Biochemist: How does a nanobody grip an aromatic pocket bordered by acidic side chains and loops, where it must cover greasy surface and satisfy polar groups at once? The target is the FKBP-type PPIase domain of Candida glabrata FK506-binding protein 4.

Target sequence: GSKVGMRYIGKLKNGKVFDKNTSGKPFYFKLHRGEVIKGWDIGVTGMAIGGERRIVIPAPYAYGKQTLPGIPANSELTFDVKLVSLK

Starting nanobody: EVQLVESGGRLVRTGGSLRLSCAASGDTFDINAMGWFRQAPGKEREVVAEIRLDDGTTWHADFVKGRFTISRDNAKNTVYLQMNSLKPEDTAVYYCAARTRSLVRVWAYHWGQGTQVTVSS

Predicted complex (target, then binder):
Amino acid sequence: GSKVGMRYIGKLKNGKVFDKNTSGKPFYFKLHRGEVIKGWDIGVTGMAIGGERRIVIPAPYAYGKQTLPGIPANSELTFDVKLVSLK
Amino acid sequence: EVQLVESGGRLVRTGGSLRLSCAASGDTFDINAMGWFRQAPGKEREVVAEIRLDDGTTWHADFVKGRFTISRDNAKNTVYLQMNSLKPEDTAVYYCAARTRSLVRVWAYHWGQGTQVTVSS
Repeated sequence: GSKVGMRYIGKLKNGKVFDKNTSGKPFYFKLHRGEVIKGWDIGVTGMAIGGERRIVIPAPYAYGKQTLPGIPANSELTFDVKLVSLK
Repeated sequence: EVQLVESGGRLVRTGGSLRLSCAASGDTFDINAMGWFRQAPGKEREVVAEIRLDDGTTWHADFVKGRFTISRDNAKNTVYLQMNSLKPEDTAVYYCAARTRSLVRVWAYHWGQGTQVTVSS
């Protein structure tokens, strides 16, 4: 339930960036409230402020079979994340 | 809530053209992009095209490049899909979609009700 603020870079398996938050307002959400894809709730749990992680998310924990602009169905995703706020 | 209303789907012959429209209305919050998805019978819904509302950047799936063009009328909060050189394989329900800036949110996309496009041989 903690509210976290995150910086991130999201990449496809081939290294192509599909989404990022590296400046401006951080991305805020509440942990374990179903606000974000499953791989994020799992992958960012236990981070400390200022901490950085690389999380590799299999498709069932990301977007599954749904295609998105530039993201094929069944894509594995890699995020480099940094926790910048924890409340 | 954002409300999306599609129009323009109908029966056309192979080789024909069709223009789909999607008007957005309601609670205008951080919608960052609008686009089109389609779903043929027995198939997964797939992205067709997207236009970013901040800078007008477009993206088109490879299977429609050269045939379909997404565009926008900022004054009317409306996006269009111009569909040329239609093939029977393009037969599907076409859905308008709108999304927020961050793709990691579960509710990143809002969906319209869909409009049927049928391409006869």

Structural biologist: Every structure and binding effect here is computed, with nothing measured at the bench. Numbering runs sequentially along each chain, without an antibody scheme. Initially, the binder's CDR3 reaches the target's F27, W40 and F79, while its framework and CDR2 meet the target loop around P69. We compare each mutant with the parent sequence, meaning the best design so far.

Biochemist: Does the S102R+W107Y mutant bind more or less avidly than the parent sequence?

Structural biologist: Less avidly, by prediction. In CDR3, R102 keeps serine's hydrogen bond to target Y8 and contact with F27, and also reaches N21 and the K20 backbone. Binder Y107 loses tryptophan's contact with target E35. Neither change can be blamed separately.

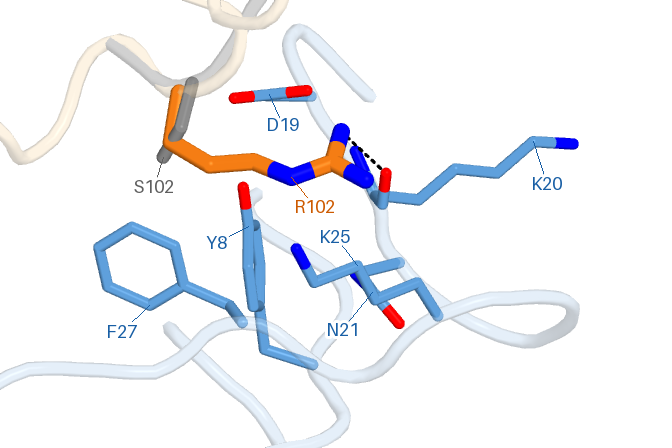
S102R is shown near target Y8, K20, N21 and F27, with the old side chain gray, the new one orange and target residues blue. Only one of the repeated predictions is pictured each time, with dashes for its possible hydrogen bonds; the description keeps to bonds found in a majority of the models.

Biochemist: What is the predicted consequence of V104E?

Structural biologist: Decline, and a steep one. Binder V104 nestles against target F27, W40 and F79, and its backbone hydrogen-bonds to that of I37. The mutant has no reliable placement, probably because burying a carboxylate among those rings is costly.

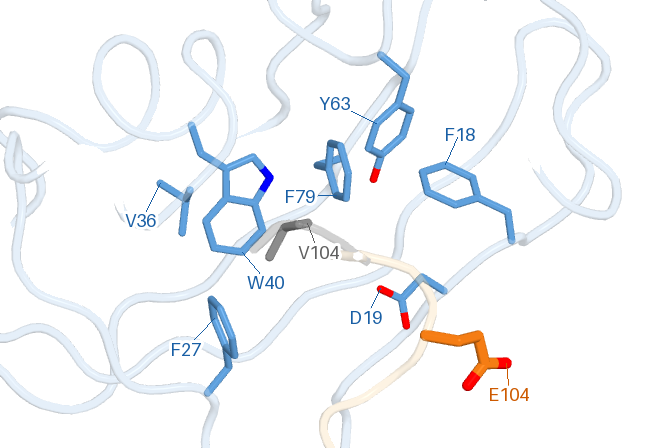
V104E is overlaid on the parent's pose near target F27, W40 and F79.

Biochemist: Would W59I be a step backward?

Structural biologist: Yes, modelled binding worsens greatly. W59, in CDR2, lies against target P69 and G70, and with isoleucine the binding arrangement becomes uncertain. Proline often stacks well on an aromatic face, which isoleucine lacks.

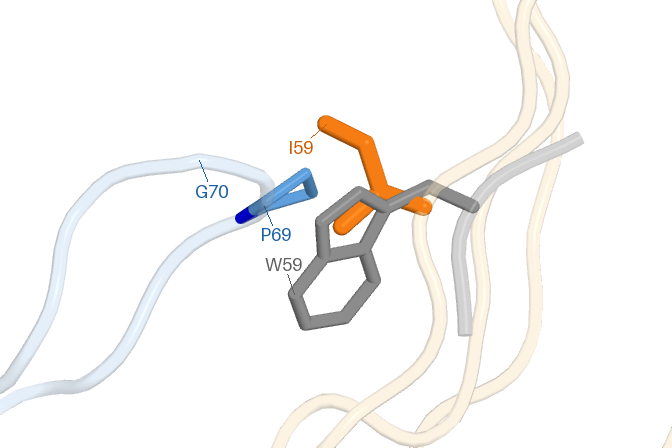
W59I is shown beside target P69 and G70.

Biochemist: Briefly, R101Q+V106A and binding?

Structural biologist: Little predicted effect, so the parent sequence stays. In CDR3, R101 only grazes target D19, and glutamine finds no lasting partner. Binder A106 preserves valine's backbone hydrogen bond to target E35 and its packing against E35 and V36.

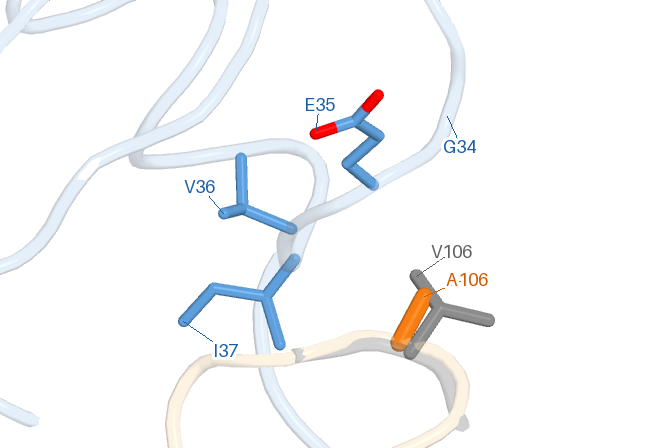
V106A is shown beside target E35 and V36.

Biochemist: If I drop E50V+L103W, am I missing a better binder?

Structural biologist: No, predicted binding falls sharply, and no dependable complex emerges. In the parent sequence, CDR2's E50 touches target P69, while the backbone of CDR3's L103 hydrogen-bonds to target D19 and Y63. Tryptophan might crowd that backbone, but either change could be responsible.

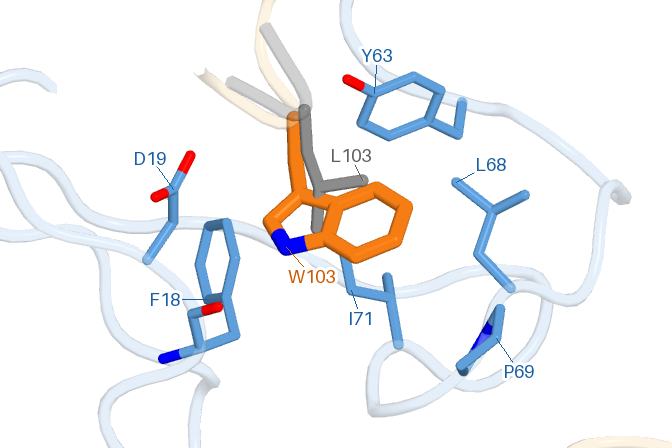
L103W is shown near target D19, Y63 and P69.

Biochemist: Is W59S a more or less avid binder?

Structural biologist: Far less avid in the prediction, with no settled orientation. Serine presumably cannot cover target P69 and G70 as tryptophan does. With both a small polar and a branched hydrophobic replacement faring badly, the broad ring seems important.

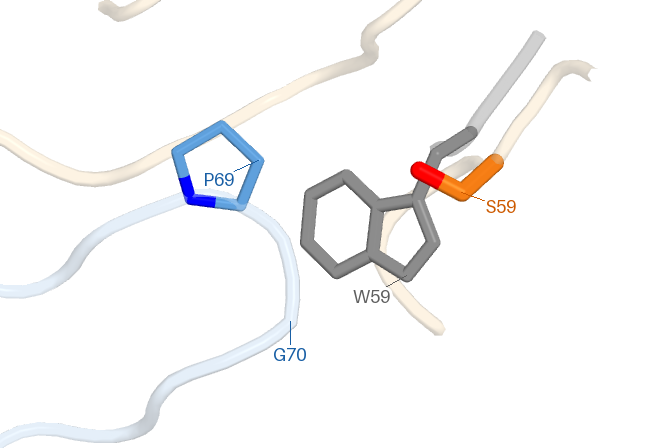
W59S is shown beside target P69 and G70.

Biochemist: Give me a verdict on V104A+R105K.

Structural biologist: Decline, predicted to be large. Besides V104's pocket contacts, this puts at stake binder R105, which rests on target F27, hydrogen-bonds to the Y28 backbone and forms a salt bridge with E35. Alanine may underfill the pocket, or lysine may miss arginine's partners, but the mutant's structure is too uncertain to say.

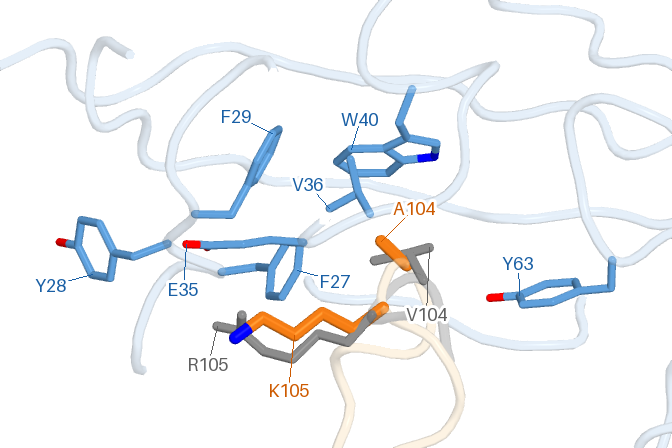
V104A+R105K is shown near target F27, Y28, E35 and W40.

Biochemist: Would T100G+L103R set the binder back?

Structural biologist: No, it is a predicted step forward and becomes the parent sequence. Binder R103 keeps the backbone bonds to target D19 and Y63, adds packing against F18, D19 and I71, and hydrogen-bonds to the P69 backbone. Elsewhere, binder V47 loses its backbone bond to target T67, and binder Y109 leaves target L68.

Arginine's reach and polar tip plausibly explain the gain. However, CDR3 position 100, with no stable target contact before or after, could contribute through loop shape.

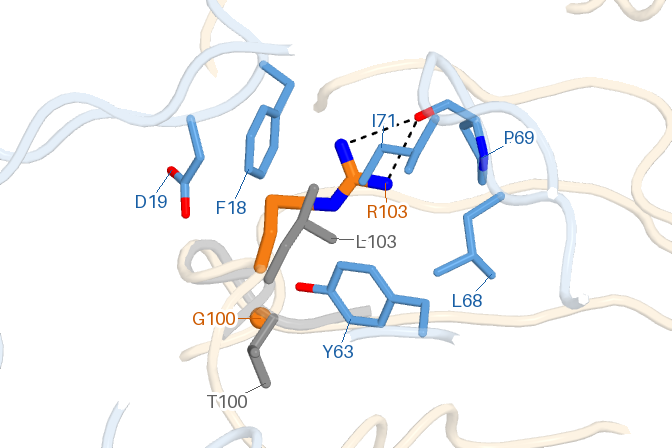
T100G+L103R is shown with target F18, D19, Y63, P69 and I71.

Biochemist: In short, what does W59I do on this new background?

Structural biologist: It severely impairs predicted binding again. Binder W59 still lies on target P69 in the parent sequence, and the mutant cannot be placed convincingly. The added CDR3 contacts apparently do not make the ring dispensable.

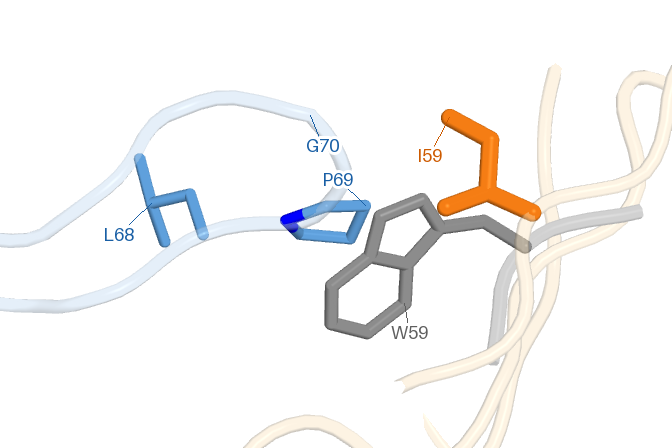
W59I is shown near target L68, P69 and G70.

Biochemist: Would skipping V106A on its own mean missing a better binder?

Structural biologist: Yes, keep it: it is predicted to bind better and is carried forward. Alanine retains the backbone bond to target E35 and the packing on E35 and V36, while binder Y109 regains target L68. A smaller side chain may let CDR3 settle differently. The earlier neutral result included R101Q and lacked T100G+L103R, so the benefit appears to depend on context.

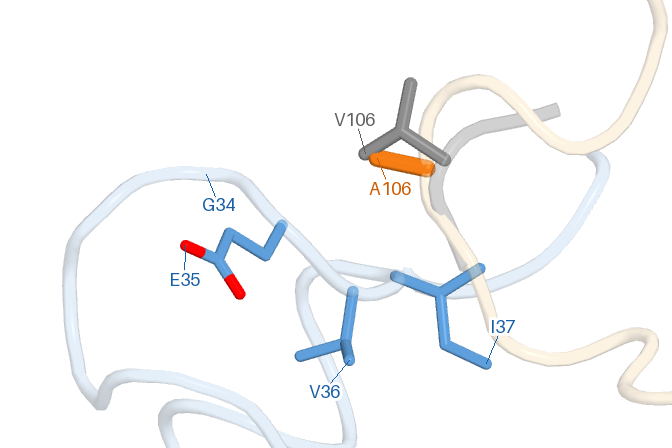
V106A is shown near target G34, E35, V36 and I37.

Biochemist: Does R103K bind more or less avidly than the parent sequence?

Structural biologist: Much less avidly, as modelled, and without a trustworthy bound structure. Binder R103 spans target F18, D19 and I71 and bonds to the P69 backbone. Lysine keeps the charge, which suggests that the flat guanidinium's shape and hydrogen bonding matter here.

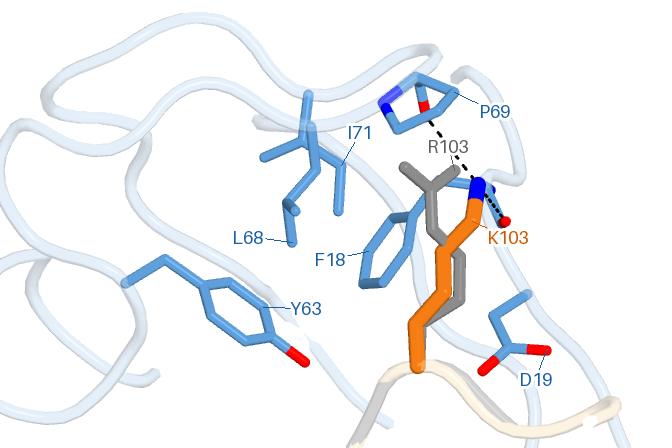
R103K is shown near target F18, D19, P69 and I71.

Biochemist: Your verdict on S102I+R105L?

Structural biologist: Decline, and the computed drop is large. These changes remove the hydroxyl that bonds to target Y8 and the guanidinium that engages Y28 and E35. Losing those polar anchors is a plausible cause, though no clear binding geometry remains to inspect.

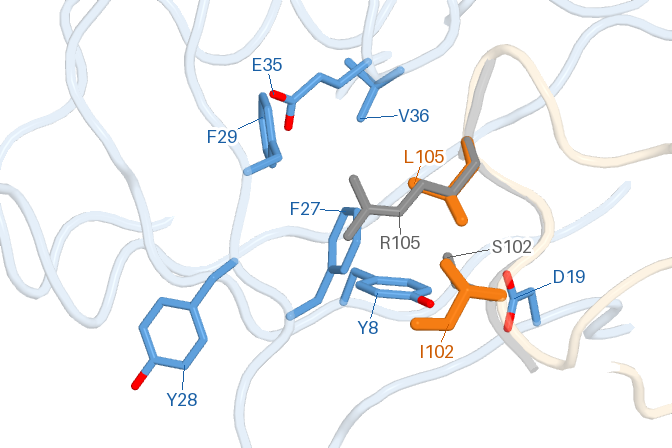
S102I+R105L is shown near target Y8, F27, Y28 and E35.

Biochemist: Is R105L+A106V a step backward?

Structural biologist: Yes, expected binding worsens. Binder L105 still touches target F27 but loses the Y28 hydrogen bond and E35 salt bridge. Binder V106 makes the same contacts as alanine, yet undoes a favorable change, so I cannot assign the whole loss to leucine.

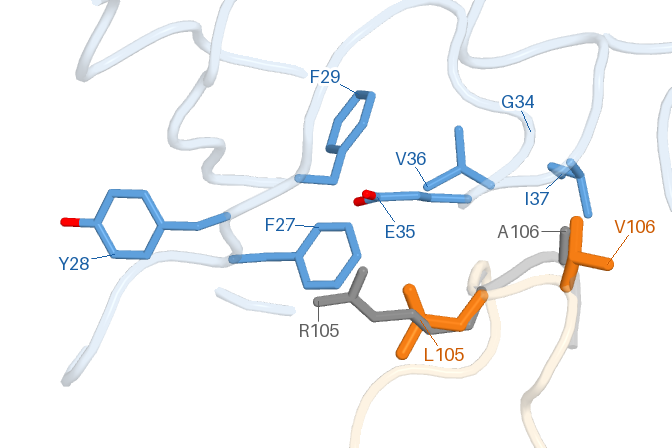
R105L+A106V is shown near target F27, Y28, E35 and V36.

Biochemist: Briefly, how does E50I+V104S affect binding?

Structural biologist: It impairs predicted binding badly, leaving the arrangement unresolved. Serine offers less hydrophobic surface than valine to target F27, W40 and F79, while isoleucine replaces the glutamate beside target P69. That fits a pocket preferring valine, although the two effects are entangled.

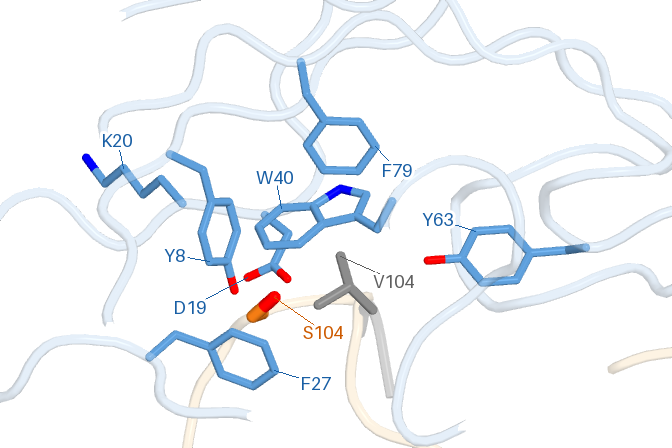
V104S is overlaid on the parent's pose near target F27, W40 and F79.

Biochemist: Suppose I leave out E50W+R103L. Do I lose a better binder?

Structural biologist: No, drop it; computed binding is far weaker, with no credible fit. Leucine cannot make arginine's side-chain bond to the target's P69 backbone, and tryptophan may crowd that proline. The starting binder accommodates L103, which casts suspicion on E50W without isolating it.

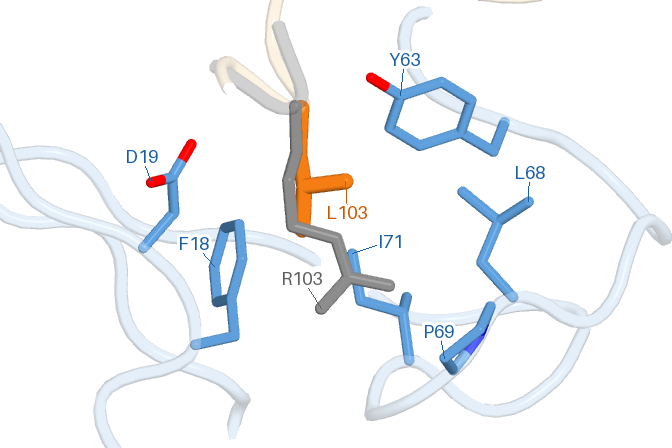
R103L is shown near target F18, D19, P69 and I71.

Biochemist: And R103M+A106L: more avid or less?

Structural biologist: Far less, the prediction says. Binder M103 keeps the backbone bonds to target D19 and Y63 and touches D19, L68 and I71, but loses F18 and the bond to P69. Binder L106 keeps alanine's contacts and adds target I37. The new hydrophobic contacts seem not to compensate for losing arginine, or leucine's bulk may itself hurt.

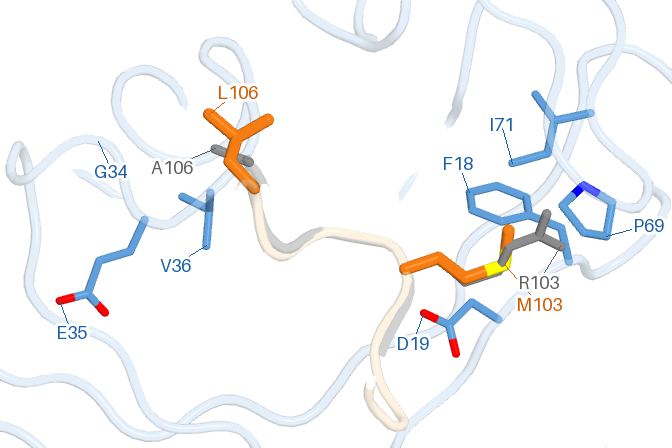
R103M+A106L is shown near target D19, E35, V36, P69 and I71.

Biochemist: Sum up T28I+W107N.

Structural biologist: Improvement, in predicted binding, and both changes join the parent sequence. Binder position 28, in CDR1, has no persistent target contact either way, and N107 gives up tryptophan's contact with target E35. Binder R103 gains a hydrogen bond to the target's F18 backbone, while binder A106 stops packing against target E35. These shifts do not clearly explain the gain.

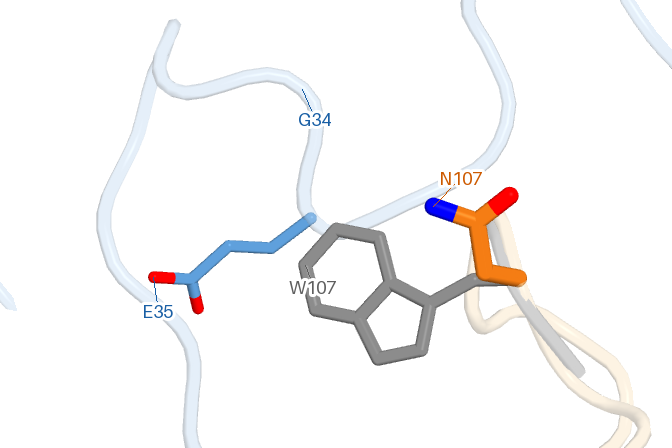
W107N is shown near target G34 and E35.

Biochemist: Would S102V move us backward?

Structural biologist: Yes, modelled binding weakens. Valine keeps the contact with target F27 but cannot hydrogen-bond to Y8 as serine does. Binder R105 also loses its bond to target Y28 and its salt bridge with E35, so serine may help position the neighboring stretch of CDR3.

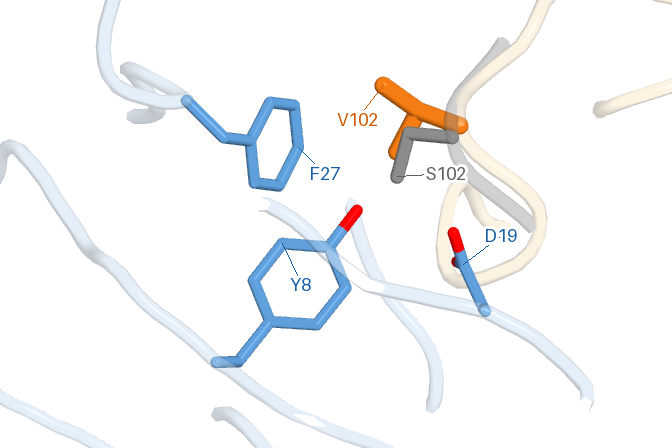
S102V is shown near target Y8, D19 and F27.

Biochemist: Which design comes out best overall?

Structural biologist: The one carrying T28I+T100G+L103R+V106A+W107N. It is predicted to bind far better than the starting nanobody, and its interface is modelled with confidence.

Its sequence is: EVQLVESGGRLVRTGGSLRLSCAASGDIFDINAMGWFRQAPGKEREVVAEIRLDDGTTWHADFVKGRFTISRDNAKNTVYLQMNSLKPEDTAVYYCAARGRSRVRANAYHWGQGTQVTVSS

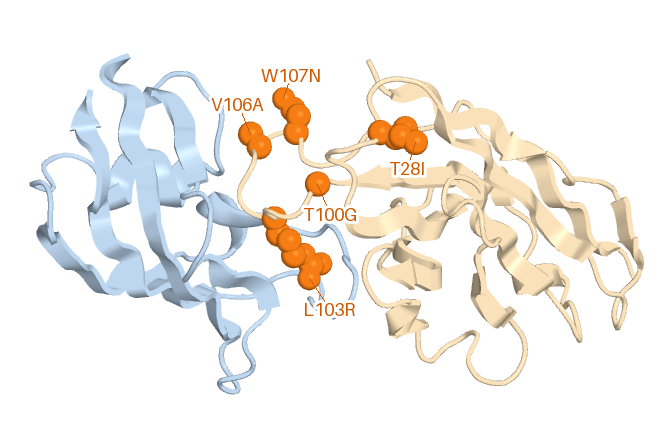
The whole final complex is shown with the target pale blue, the binder pale orange and side chains differing from the start as orange spheres.

Biochemist: So what does this target want from a binder?

Structural biologist: The predictions favor a compact hydrophobic side chain flanked by polar anchors in CDR3. Binder V104 occupies the aromatic pocket, S102 offers a small hydroxyl to target Y8, R103 reaches the target's F18 and P69 backbones, and R105 engages target F27, Y28 and E35. Binder position 106 bonds through its backbone, and alanine suits it in this setting.

Along the target's T67 to G70 loop, they favor keeping the binder's broad W59 ring, supported by F37, V47, E50 and Y109. The case for retaining E50 rests only on paired changes, as does the case for G100, I28 and N107.

They disfavor an acidic residue at binder position 104, loss of the ring at 59, and lysine in place of R103. Mutants that trade the polar groups at 102, 103 or 105 for hydrophobic ones also fare worse, though mostly alongside another change. Matching shape and hydrogen-bond partners appears to matter more here than simply adding contact.